The target is a secretion system C-terminal sorting domain-containing protein from Bacteroidota, possibly just one domain of it: MDYKLNNYPNPFNESTVIEATIPENTSGEIIITDVTGKQVQRVVLSTSKNKVELQGNELGYGIFFYSLYINGEYIQTKKLIRIQ

The starting design is a helical minibinder of 94 residues: DEEEEEEEEEIIEKFEELEEKLRELKKKLKKVKSKKELEKAMEEFSEILDELEEIFEELMKNKDVKKRLKKYFVRNGRELAEILKALRKIEKEQ

The predicted pose of the binder on its target:
Amino acid sequence: MDYKLNNYPNPFNESTVIEATIPENTSGEIIITDVTGKQVQRVVLSTSKNKVELQGNELGYGIFFYSLYINGEYIQTKKLIRIQ
Amino acid sequence: DEEEEEEEEEIIEKFEELEEKLRELKKKLKKVKSKKELEKAMEEFSEILDELEEIFEELMKNKDVKKRLKKYFVRNGRELAEILKALRKIEKEQ
């Protein structure tokens, strides 16, 4: 299954849109961590809401990783960069 | 077990290679004077970020290995954050 996890723009300042393919009858979850591995945010996705806008002011500036889970199973990780 | 130990050693080697690339990039940044040099440094930085992303994916496959190697990840992440800050400063000066 190709989950097509990505975000645009990257780098971003004000906001970026995280998008993934979420299979029907599953729950999608994205965990965002900072460079130390600490969870800083959590986003929920579904088949009908497979794009979520992430507001920059909810993060600090820097480098983050976001990881997709489907029904609690780890799927994929991508980098996320916020700069001024 | 033996497979887990081999995977962990491979990941450590990747962290050590990444640390050397970060040190070299940091040295290059002190000497960046042109827009072309900045663009090359940014490309190298992006490649390093891709490598760390791959390492993070490998760590997510095994929570015990992730826990034991957290210090390598934190150390590399901090260096990346410093380099990003330096790149932003140089970019503003251009």

The site is a set of target strands and their adjoining loops. From the binder's second helix, L49, L52, F56 and M60 lie against the target's I63, F65, T77 and Y74, while D50 and E53 form salt bridges with its K79. From the third helix, F73 and V74 meet the target loop at V35 and T36, and L84 and R88 sit near its I83.

All structures and effects on binding here come from computation, not experiment. Each variant changes one binder residue in the baseline, the best design so far.

What happens to binding if we go with F56R? It is predicted to weaken. The phenylalanine rests on the target's F65 and T77, and with arginine the complex cannot be modelled reliably. Losing aromatic packing may hurt in this baseline, but there is no dependable structure to check.

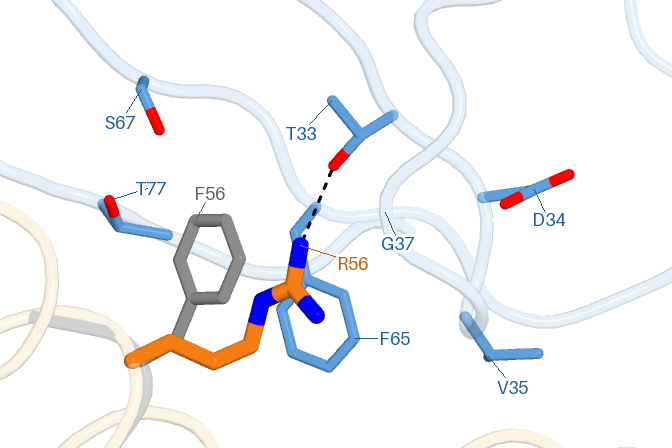
F56R near the target's F65 and T77, with the old side chain gray, the new one orange and target residues blue. Throughout, dashed lines are the polar contacts of just the one model drawn; the text follows the consensus of the predictions, so the two can differ.

Is the L49D variant an improvement or a regression over the baseline? A predicted regression. The leucine lies against the target's I63 and K79, whereas the aspartate variant finds no convincing binding position. A charge beside the nonpolar I63 is plausibly costly, even with a lysine nearby.

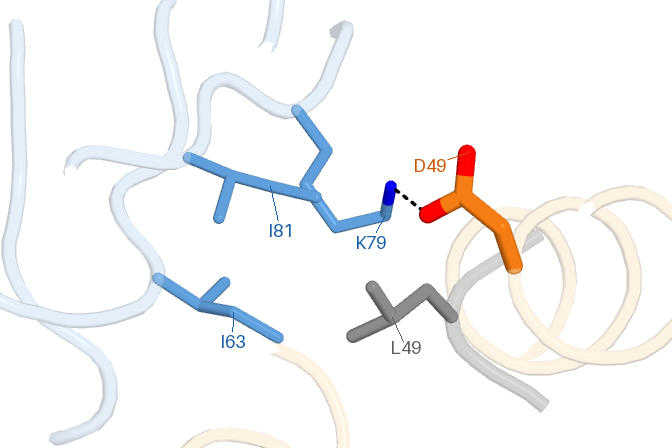
L49D beside the target's I63, K79 and I81.

Is K61R expected to keep, gain or lose binding? It is expected to gain. The lysine, on the second helix, makes no lasting contact. Arginine lies against the target's Y74 and hydrogen bonds to the backbone of I75, and its broad guanidinium group suits both roles. K61R joins the baseline.

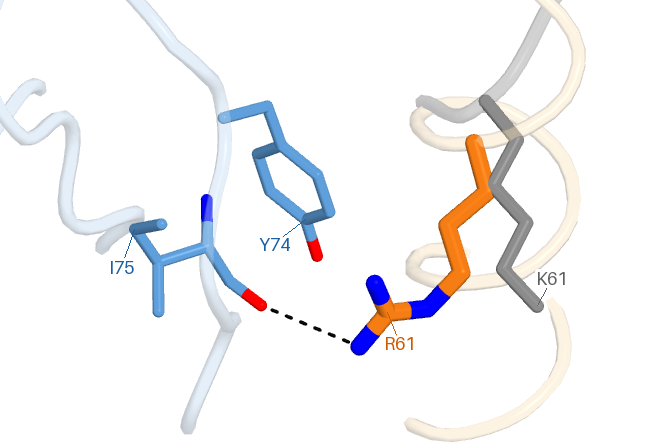
K61R with the target's Y74 and I75.

What does M60Y do to binding? Predicted binding gets weaker. Both side chains touch the target's Y74. Elsewhere, binder E53 gains a hydrogen bond to the target's K79 backbone, but binder F73 leaves the target's F65. The rigid ring may shift the fit where flexible methionine adapts.

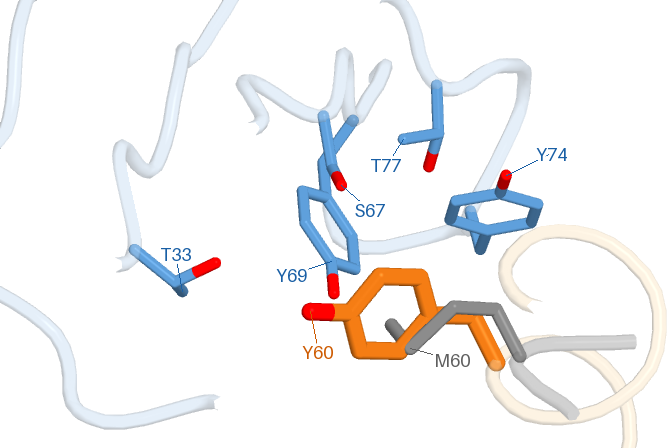
M60Y among the target's Y69, Y74 and T77.

Does D50K improve on the baseline or fall behind it? It falls behind in the prediction. The salt bridge to the target's K79 disappears, the new lysine finds no stable partner, and binder L49 loses touch with the target's I81. Replacing an attraction with two like charges is the likely cost.

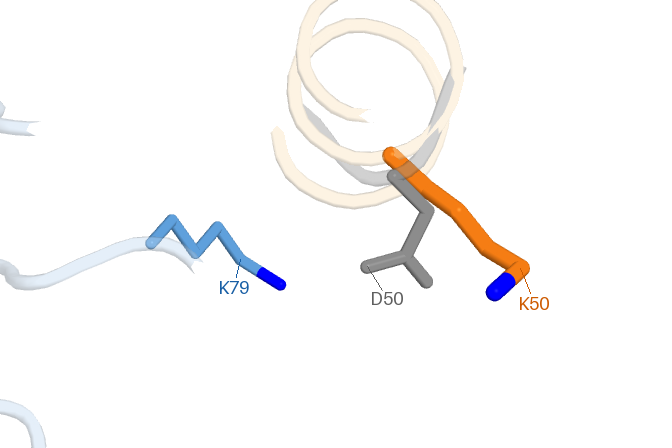
D50K and the target's K79.

Should we expect L84T to keep, gain or lose binding? We should expect a large loss. Leucine nestles against the target's G62, I63 and I83, while threonine only grazes I63, and binder F73 comes off the target's F65. The shorter, more polar side chain probably leaves this hydrophobic patch unfilled.

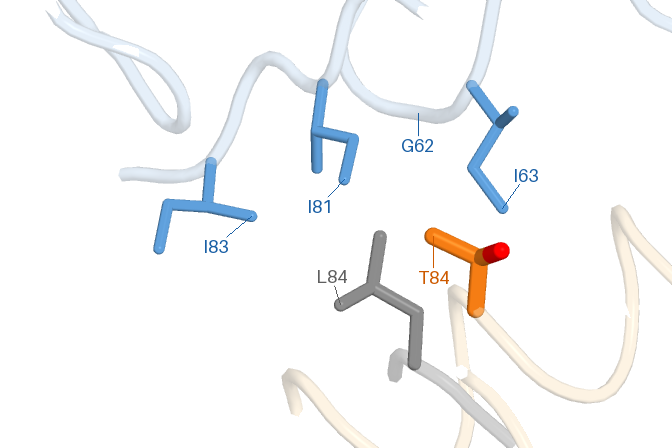
L84T with the target's G62, I63, I81 and I83.

What happens to binding with R88A? The model has it weakening. Arginine lies along the target's I83 and Q84 and hydrogen bonds to the Q84 backbone, all beyond alanine's reach. Binder L49 and F73 also lose packing, and a new bond from binder E53 to the target's K79 backbone apparently cannot compensate.

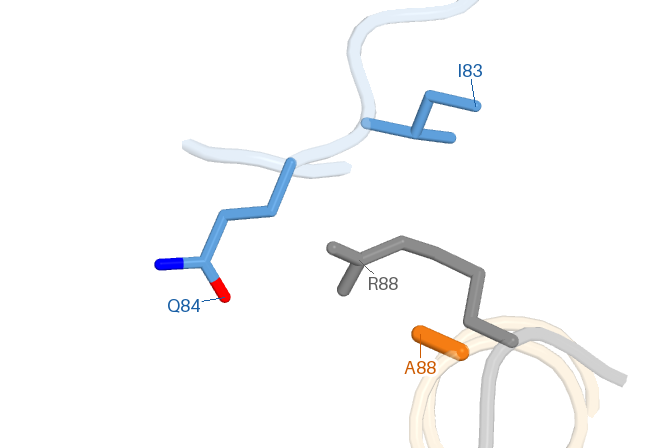
R88A near the target's I83 and Q84.

Is R61N a step forward or back? A large step back in computed binding. Asparagine still touches the target's Y74 but loses the hydrogen bond to the I75 backbone, probably because it is too short. That may not account for the whole drop.

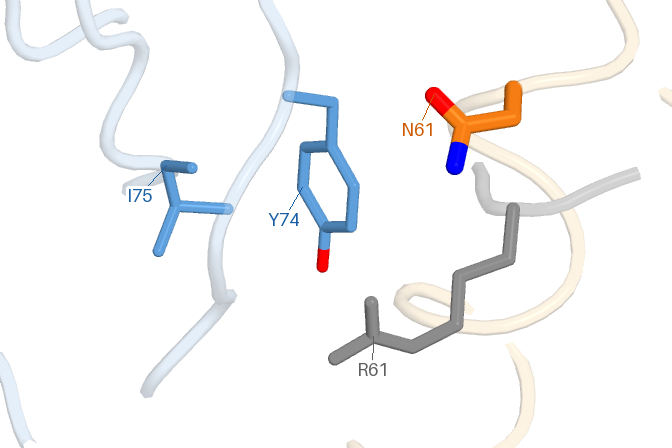
R61N next to the target's Y74 and I75.

Is G77A likely to keep, gain or lose binding? It is predicted to lose. The binder's glycine only brushes the target's V35, and alanine makes fuller contact. Binder L80 also reaches the target's I63, but binder F73 loses the target's F65. Even an added methyl group may nudge the third helix out of place.

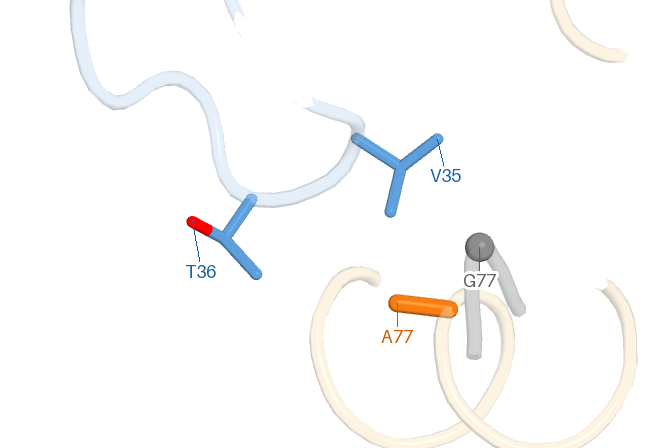
G77A facing the target's V35 and T36.

How does binding respond to V74L? It is modelled as weaker. Valine and leucine both rest on the target's T36. Binder F73 picks up the target's G37, while binder E53 loses its salt bridge with the target's K79. Extra bulk at the loop may disturb the distant charge pair.

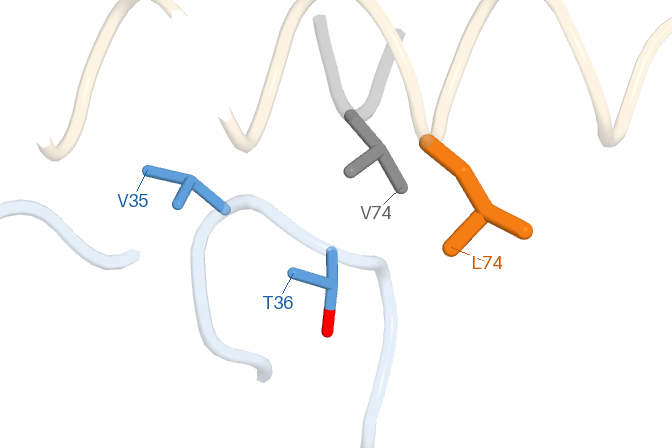
V74L by the target's V35 and T36.

Is F56S an improvement or a regression? A regression, by the computation. Phenylalanine sits against the target's T77, which serine scarcely reaches. This position seems to need a side chain large enough to span the gap to the strands.

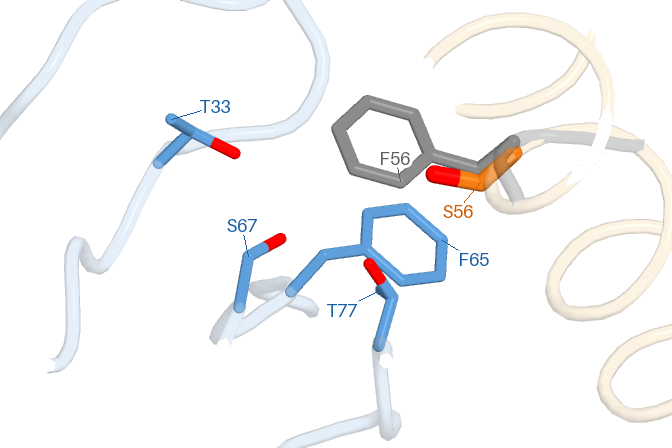
F56S with the target's T33, F65, S67 and T77.

Will L49A keep, gain or lose binding? A gain is predicted. Leucine touches the target's I63, K79 and I81, and alanine keeps only K79. However, binder E53 now hydrogen bonds to the target's K79 backbone, binder L80 meets the target's I63, and binder K92 hydrogen bonds to the target's Q84. A small residue may let the helices settle better, without aspartate's charge. L49A is carried forward.

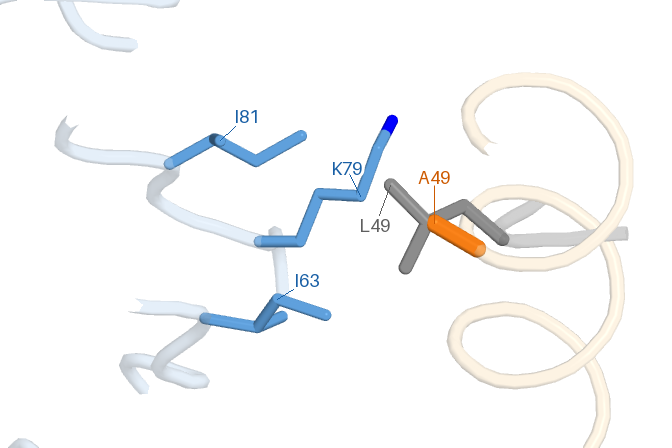
L49A alongside the target's I63, K79 and I81.

What happens if we go with L80G? Predicted binding declines. Leucine covers the target's I63, while glycine hardly touches it. Binder L84 loses I63 too, although binder R88 gains contact with the target's Q84. Glycine removes hydrophobic surface and may also loosen the helix.

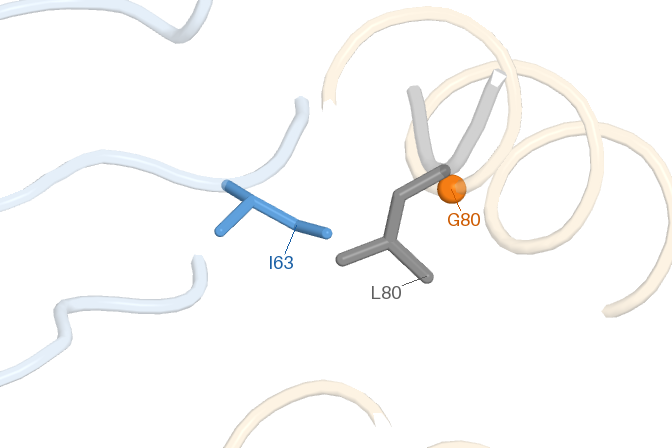
L80G and the target's I63.

Is K92R better or worse than the baseline? Neither; it is predicted to perform on par. The lysine's hydrogen bond to the target's Q84 goes, and arginine makes no consistent contact, suggesting that this bond near the binder's end matters little. The baseline keeps K92.

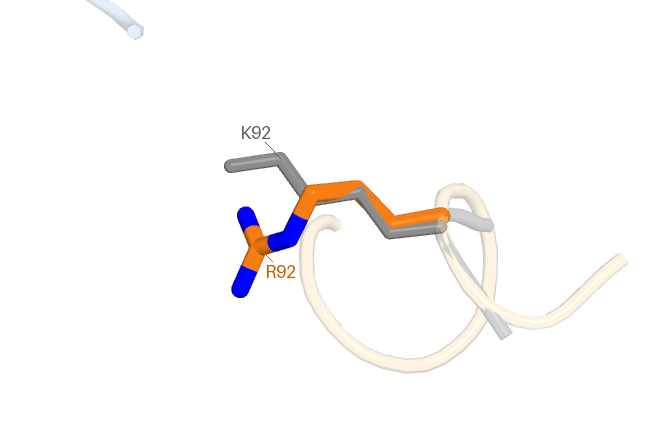
K92R, with the old binder laid onto the new pose and no target residue close enough to draw.

Is F56R, now combined with R61 and A49, expected to keep, gain or lose binding? It is expected to gain. Arginine preserves the phenylalanine's packing on the target's F65 and T77, presumably through its long carbon chain. Binder E57 gains contact with the target's Q76. Binder R88 trades contact with the target's Y61 for a hydrogen bond to the Q84 backbone, while binder K92 lets go of Q84.

The same change fares worse in the starting design, so its value appears to depend on K61R, L49A or both. F56R enters the baseline.

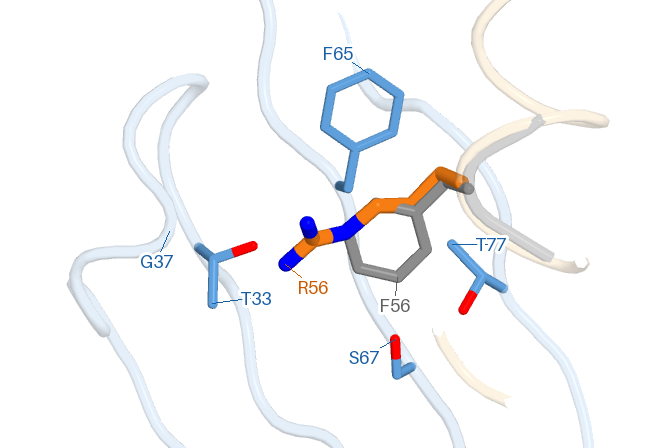
F56R among the target's T33, F65 and T77.

What does L84M do to binding? It weakens sharply in the model. Methionine keeps the leucine's contacts with the target's G62 and I83 but misses I81, which binder F45 also loses. Together with the threonine result, this suggests that leucine's branched shape matters as well as its hydrophobicity.

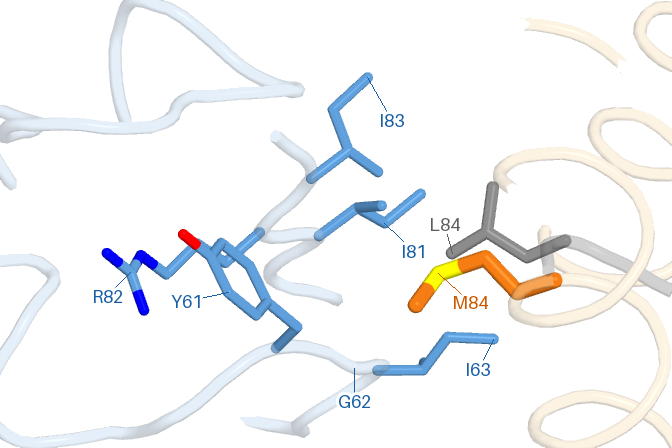
L84M with the target's G62, I81 and I83.

Is A81N an improvement or a regression? A predicted improvement. The binder's alanine only skims the target's I63, whereas asparagine hydrogen bonds to its backbone. A short amide seems well suited to this polar foothold beside the hydrophobic patch. A81N is kept.

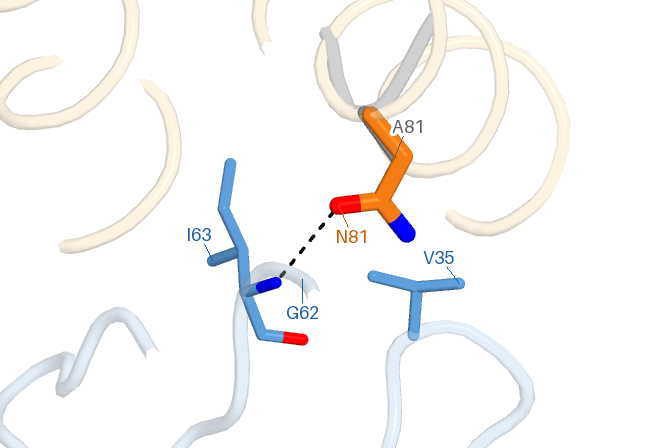
A81N near the target's V35, G62 and I63.

The best design overall combines L49A, F56R, K61R and A81N: DEEEEEEEEEIIEKFEELEEKLRELKKKLKKVKSKKELEKAMEEFSEIADELEEIREELMRNKDVKKRLKKYFVRNGRELNEILKALRKIEKEQ

It is predicted to bind far better than the starting design, and its interface is modelled with confidence. In that model, binder R56 also hydrogen bonds to the target's T33.

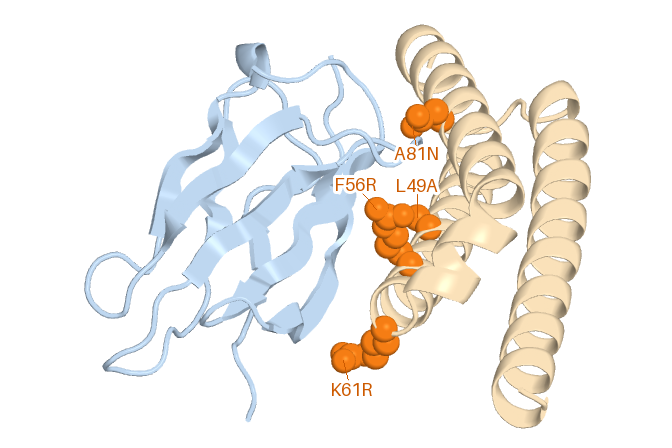
The final complex, with the target pale blue, the binder pale orange and side chains that differ from the start as orange spheres.

Against this target, the predictions favor hydrophobic packing bordered by hydrogen bonds to the backbone. Binder F45, L80 and L84 cover the target's I63, I81 and I83, with leucine strongly preferred at 84, while binder L52 and F73 cover the target's F65. Around that core, binder R61, N81 and R88 reach the target backbone at I75, I63 and Q84, and binder E53 and E57 reach it at K79 and T77. The target's K79 calls for acidic partners, supplied by binder D50 and E53.

Binder position 49 does best small and uncharged. Position 56 needs a large side chain, with arginine favored only in the design carrying A49 and R61. The predictions argue against shortening binder residues 61, 80, 84 or 88, reversing the charge at 50, or adding bulk at 60, 74 or 77.